# Substitutions in a minibinder against ribonuclease H

The target is ribonuclease H from Alphaproteobacteria.

Target sequence: MEEYVIYTDGACLGNPGPGGWAAVIIQRGTNEKIISGREADSTNNKMELLAVIKALESFEQKGKRVTVYTDSTYVYKGITAWIESWMKNKWRNSSGGAVKNKEMWVRLHGIAAAHTVRWLWVKAHNGDHYNEIVDRVARKEAASFTNCEPE

Starting binder: MSRRQRRLIEEAMELADNYIRSGNPAFLRRLRRVVRRLKRAARHSSPALRRLVRRAQRLLKDPGNVEDAFEALDNFLKRQ

Predicted structure:
């Protein structure tokens, strides 16, 4: 039985472009919190990955039982399937080139291993309350770069 | 977006997934064919769908970009 439920999302205005990420972390039977951030020059996949990484890294102690919801098929397939092939192939793709976002994948794999994580996929824009929250927060973070603020 | 266009996008994502998992070049060849079919099916469609197809074709010139092509297709469906 999970102790925590996490929803994550990332957004990018352009790809590459200004990025934002968000996570809602729900402790069963007690409370919930939202964390978020932005990155000036990123990609959608990087923000999706970063949201999950930041959420799992936010735990001060290891050994948490966690369910993570993502609407990113890239993150979901990556952590549940592709990462095994990448590690077996020394992080080279089939053409011999470097796997994109390798450092983030290594980081995610490492922090996920410190916990017991169940990965679930949720359809974006399908009425899921927490998925809609993280989508909105991530997009707001990304948009914060384009509000004509002095640089 | 038509049901046929959605089905082609989903097929492309499945082929990309199979290629990433296996490295089997047959999946990449089939993926490139499906994207060409999608281009023809989307010829008179929205600018967003036509831009997606052009980007996917550019990305798929290099097998190292299959994950990026998968992401582009996924993000498009996410917005539908």
């Amino acid at each position: 039985m999970e102790e925590y439920v996490i929803y994550t999302d990332g957004a990018c205005l352009g790809n590459p472009g200004p990025g934002g990420w968000a996570a809602v972390i729900i402790q069963r039977g007690t409370n919930e919190k939202i964390i978020s951030g932005r990155e000036a020059d990123s990609t959608n996949n990087k923000m999706e990955l970063l949201a999950v990484i930041k959420a799992l890294e936010s735990f001060e102690q290891k050994g948490k039982r966690v369910t993570v919801y993502t609407d990113s098929t890239y993150v979901y397939k990556g952590i549940t399937a592709w990462i095994e092939s990448w590690m077996k192939n020394k992080w080279r793709n089939s053409s011999g080139g470097a796997v994109k976002n390798k450092e983030m994948w290594v980081r995610l794999h490492g922090i996920a291993a410190a916990h017991t994580v169940r990965w679930l996929w949720v359809k974006a824009h399908n009425g899921d309350h927490y998925n809609e929250i993280v989508d909105r927060v991530a997009r707001k973070e990304a948009a914060s770069f384009t509000n004509c603020e002095p640089e | 977006m038509s049901r046929r266009q959605r089905r082609l996008i989903e097929e492309a994502m499945e082929l990309a997934d199979n290629y990433i998992r296996s490295g089997n070049p047959a999946f990449l060849r089939r993926l490139r064919r499906v994207v060409r079919r999608l281009k023809r099916a989307a010829r008179h469609s929205s600018p967003a769908l036509r831009r997606l197809v052009r980007r996917a074709q550019r990305l798929l010139k290099d097998p190292g970009n299959v994950e990026d092509a998968f992401e582009a297709l996924d993000n498009f469906l996410k917005r539908q």

All structures and binding effects described here are predicted by computation rather than measured.

## Step 1: R21K

Q: Binder R21 lies near the target's like-charged K77, and its backbone hydrogen-bonds to target S85. What does R21K do?

A: The predicted effect is neutral. Lysine adds packing on target W82 but keeps the positive charge, and the starting binder remains the template.

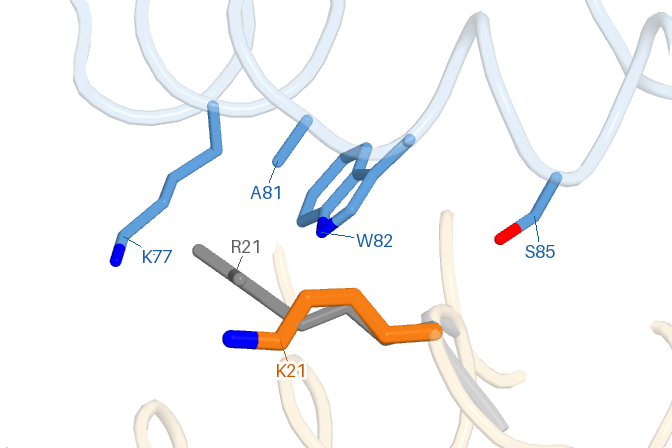
R21K beside target K77, W82 and S85, with the old side chain gray, the new one orange and target residues blue. Each close-up shows one of several predicted models, with close polar atoms joined by dashes; a bond that most other predictions lack is treated as absent in the text.

## Step 2: R79E

Q: Binder R79 only grazes target N44. How does reversing its charge fare?

A: Computed binding is essentially unchanged, so R79 stays. Glutamate forms a salt bridge with target R139, perhaps too exposed to water to matter.

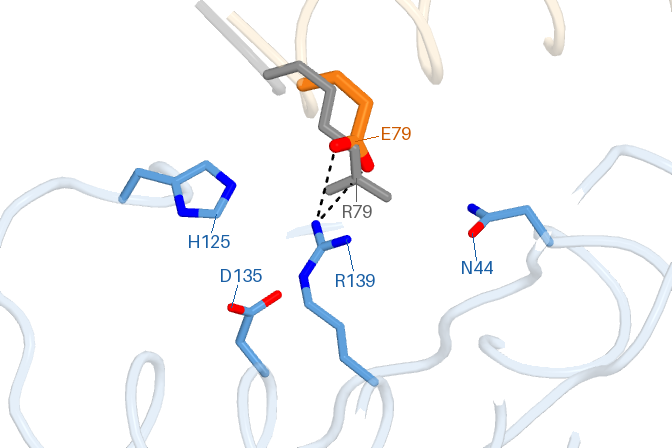
R79E with target N44, H125 and R139.

## Step 3: N75Y

Q: Binder N75, in helix 4, rests against target N44. What follows from N75Y?

A: The substitution is computed to be favorable and enters the template. Tyrosine still rests on N44, while the backbones of binder Y19 and I20 gain hydrogen bonds to target S94. Those bonds also appeared with the neutral R79E, so the ring's broader surface is a likelier cause.

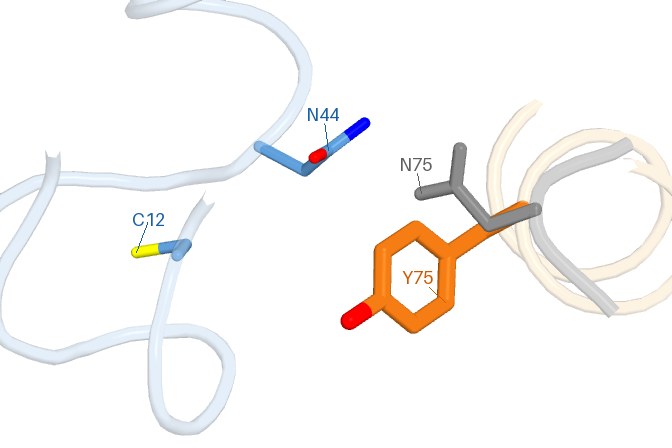
N75Y with target C12 and N44.

## Step 4: R21L

Q: In this template, binder R21 meets target S85 through a backbone hydrogen bond. What about leucine here?

A: The predicted effect is positive, and L21 is carried forward. It packs against target A81 and W82. Since lysine also reached W82 without benefit, this patch probably prefers an uncharged, hydrophobic partner.

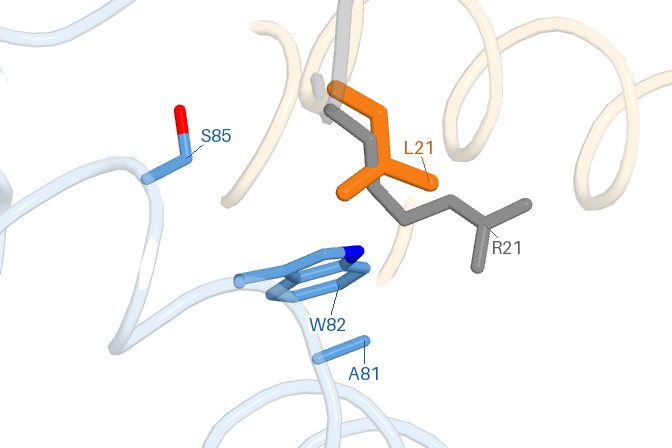
R21L with target A81, W82 and S85.

## Step 5: G23H

Q: Binder G23, in a loop, brushes target S94. What happens with histidine?

A: G23H is computed to be unfavorable and is dropped. Histidine leans on S94, and binder Y19 trades its backbone bond to that residue for a side-chain bond. The loop may need glycine's flexibility.

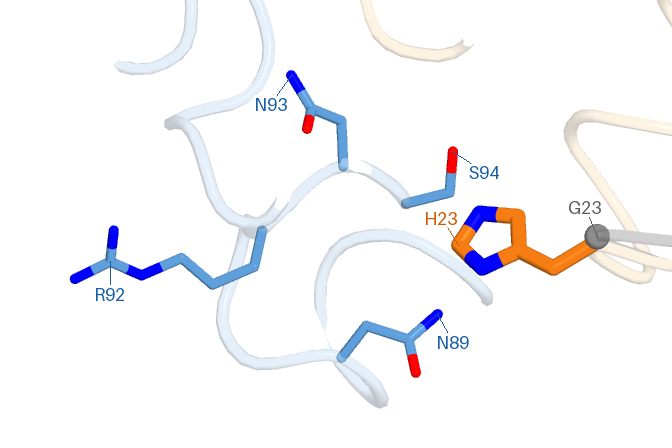
G23H with target N89, R92, N93 and S94.

## Step 6: F70Y

Q: Binder F70 nestles against target T73, Y74 and W82. What does adding a hydroxyl do?

A: The predicted effect is strongly negative, so F70 stays. Tyrosine touches the same residues, leaving the loss unexplained by contacts; burying a polar group may be costly.

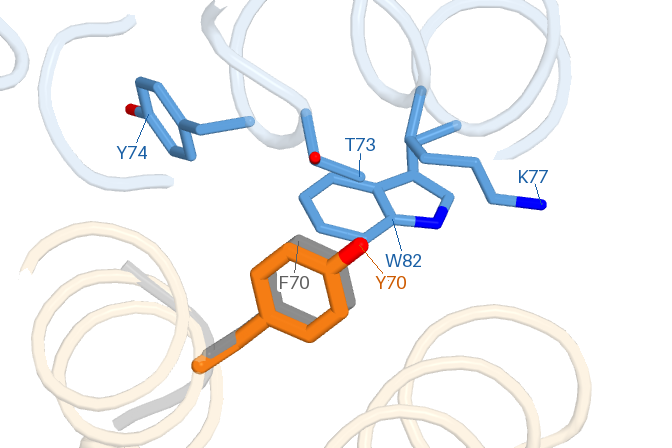
F70Y with target T73, Y74, K77 and W82.

## Step 7: D17S

Q: Binder D17, in helix 1, forms a salt bridge with target K77 and a hydrogen bond to target W82. How does serine compare?

A: D17S is computed to be favorable and joins the template. Serine packs on both residues and bonds to W82 through backbone and side chain, while binder E14 takes over the salt bridge. Its smallness probably lets the helix settle in, although binder D74 loses its bonds to target T73.

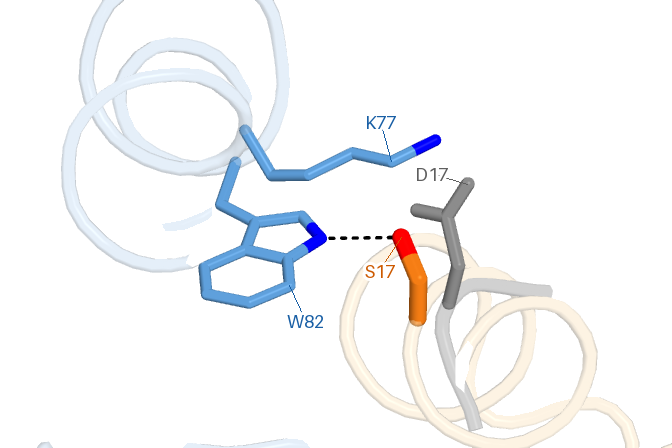
D17S with target K77 and W82.

## Step 8: F70Y

Q: With S17 in the template, binder F70 still contacts target T73, Y74 and W82. What does tyrosine do now?

A: It is computed to be highly unfavorable and is discarded. Tyrosine hydrogen-bonds to T73, but binder M13 loses its packing there. Even with a bonding partner, the hydroxyl seems to fit poorly.

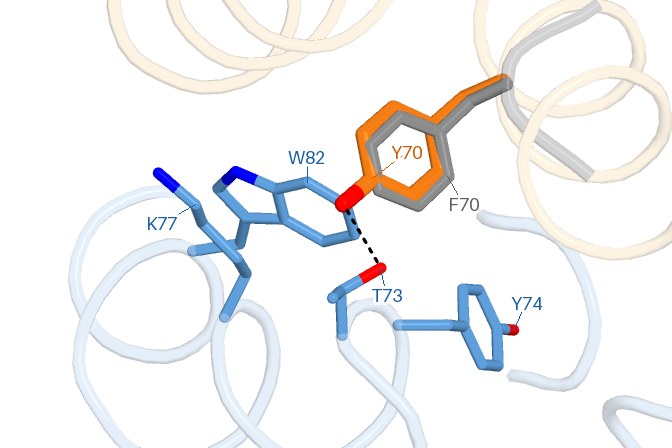
F70Y with target T73, Y74, K77 and W82.

## Step 9: R55Q

Q: Binder R55, in helix 3, makes glancing contact with target N15. What comes of R55Q?

A: The prediction hardly moves, and the template is unchanged. Glutamine has no stable contact with the target, suggesting a peripheral position.

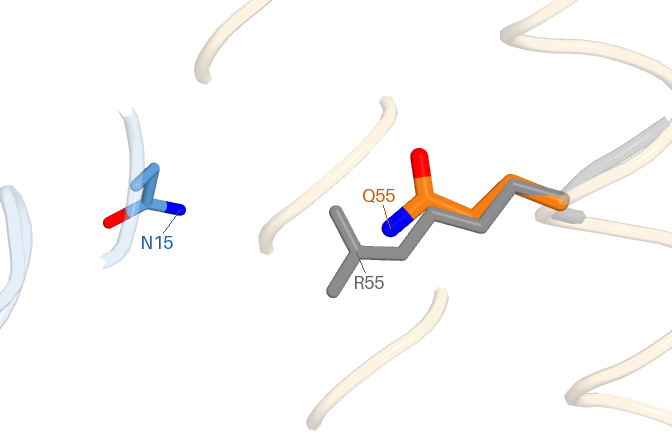
R55Q with target N15.

## Step 10: E67Y

Q: Binder E67 hydrogen-bonds to the backbone of target K100. What is the effect of tyrosine?

A: The predicted effect is sharply negative, so E67 remains. No reliable binding arrangement emerges, leaving the new contacts and the cause uncertain.

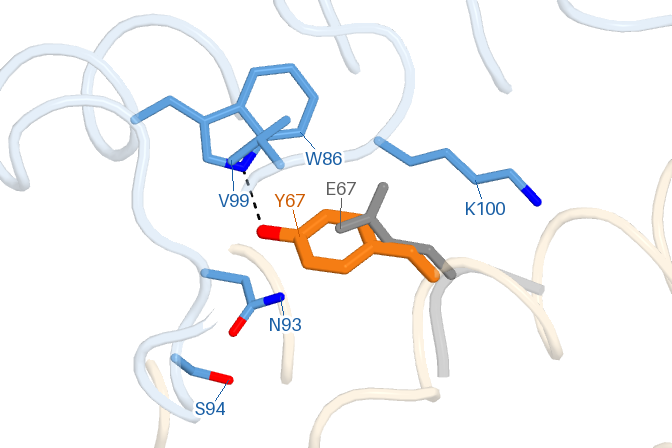
E67Y with target W86, S94 and K100.

## Step 11: S17L

Q: Binder S17 fits against target K77 and W82, hydrogen-bonding to the latter. How does leucine fare?

A: S17L is computed to be very unfavorable and is set aside. The binder shifts, leucine lies against target T73, Y74 and K77, and binder I20 leaves W82. Aspartate and serine both bonded to W82; leucine's side chain cannot and is probably too bulky.

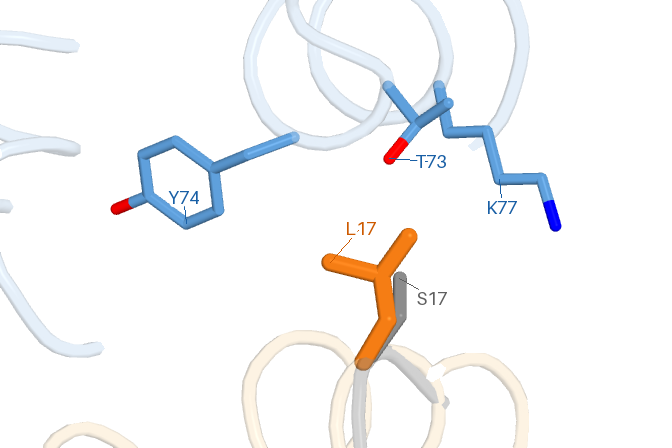
S17L with target T73, Y74 and K77, the old binder overlaid on the new pose.

## Step 12: M13Y

Q: Binder M13 rests on target T73. What does an aromatic ring do here?

A: The predicted effect is large and negative, so M13 stays. Tyrosine only skims T73, and binder I20 loses its backbone bond to target S94. A rigid ring presumably adapts less well than methionine.

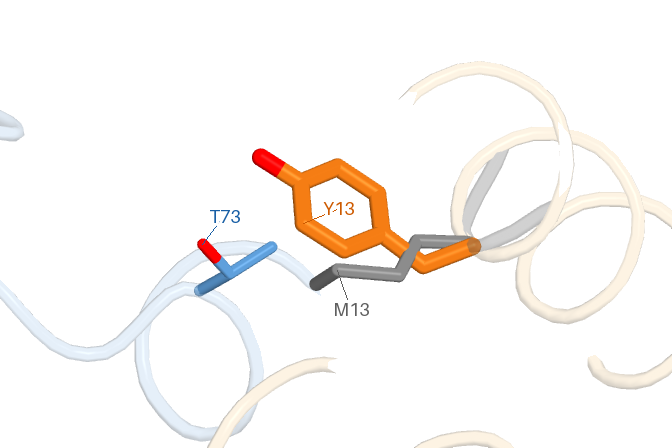
M13Y with target T73.

## Step 13: D74E

Q: Binder D74 makes only faint contact with target N45, T73 and Y74. What does lengthening it do?

A: D74E is computed to be strongly favorable and updates the template. Glutamate packs on target S72 and T73, hydrogen-bonding to the T73 side chain and the backbones of T73 and Y74. The extra methylene likely brings the carboxylate within good reach of these donors.

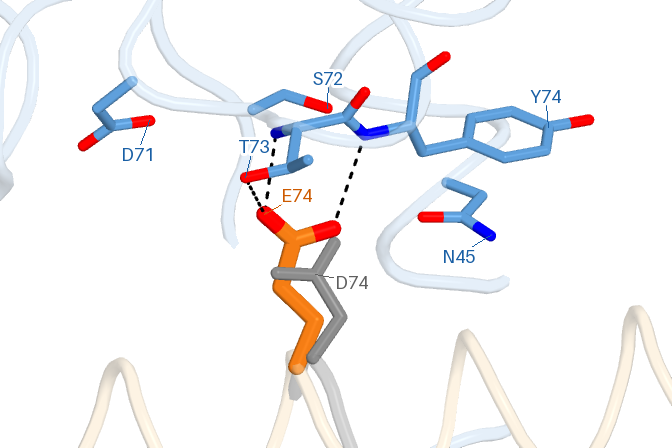
D74E with target S72, T73 and Y74.

## Step 14: E67L

Q: Binder E67 lies against target K100 and bonds to its backbone. What happens with leucine?

A: The predicted effect is negative, and glutamate is retained. Leucine packs on target Y74, W82 and W86, but binder L21 leaves W82. Hydrophobic contact apparently cannot replace the K100 bond.

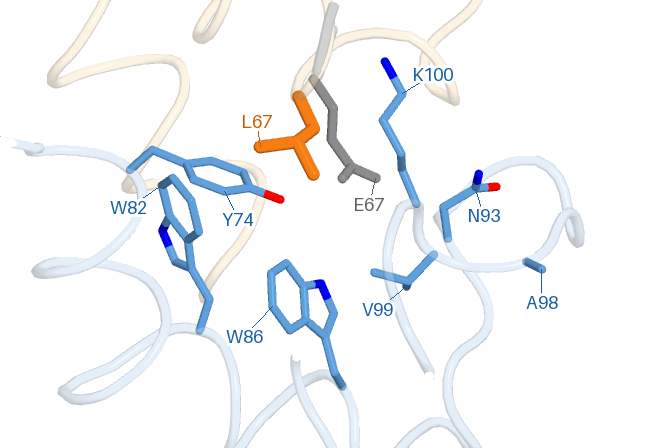
E67L with target Y74, W82, W86 and K100.

## Step 15: K78Y

Q: Binder K78 forms salt bridges with target D9, E48 and D71, packs on A124, and hydrogen-bonds to G10 and H125. How does K78Y fare?

A: It is computed to be unfavorable, so K78 stays. Only the backbone bond to H125 survives. Binder R79 now pairs with D9 and E48, which suggests that this acidic cluster favors a positive charge, though the replacement falls short.

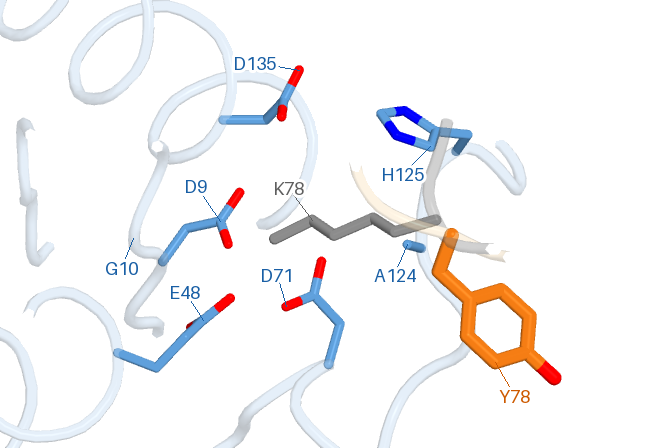
K78Y with target D9, E48, D71 and H125.

## Step 16: E71I

Q: Binder E71 hydrogen-bonds to target N15 and the backbone of target N45, on which it also packs. What does isoleucine do?

A: The predicted effect is heavily negative, and E71 is kept. Isoleucine packs on target N45 and Y74 but makes neither bond, probably leaving polar groups unsatisfied. Binder Y75 and K78 also lose bonds to the target backbone.

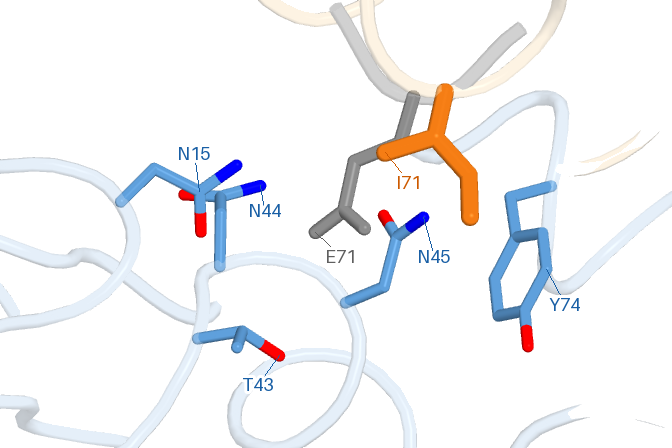
E71I with target N15, N45 and Y74.

## The final template

The best design carries D17S/R21L/D74E/N75Y. Its predicted binding is far better than the starting binder's, and its interface is modelled with confidence.

Final binder: MSRRQRRLIEEAMELASNYILSGNPAFLRRLRRVVRRLKRAARHSSPALRRLVRRAQRLLKDPGNVEDAFEALEYFLKRQ

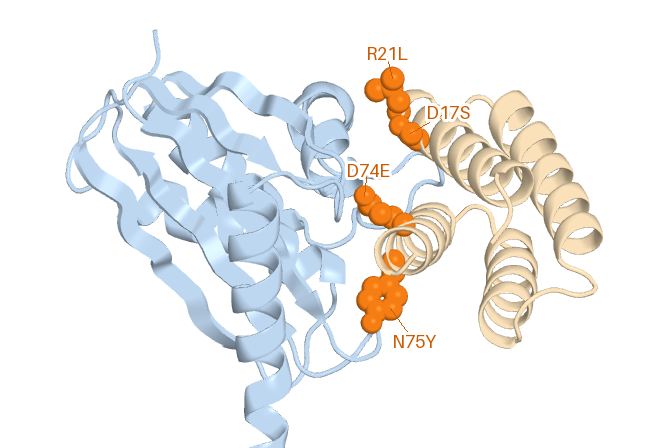
The final complex, with the target pale blue, the binder pale orange and the substituted side chains as orange spheres.

## What this target wants

The predictions favor a binder that engages the target through helices 1 and 4. Around target T73, Y74, A81, W82 and W86, they favor hydrophobic side chains: binder M13, L21 and F70, alongside the untested I20. Binder position 17 does best with a small hydrogen-bonding residue facing target W82.

Along helix 4, they favor glutamate at 67, 71 and 74, bonding to the target backbone at K100, N45 and T73/Y74, respectively. Tyrosine suits position 75, where it ends up covering target C12, G14, N15 and N44, and lysine suits 78, facing the acidic cluster.

The predictions disfavor tyrosine at binder positions 13, 70 and 78, leucine at 17, histidine at 23, and replacing the glutamate at 67 or 71 with a hydrophobic or aromatic residue. The substitutions tried at peripheral positions 55 and 79 make little computed difference.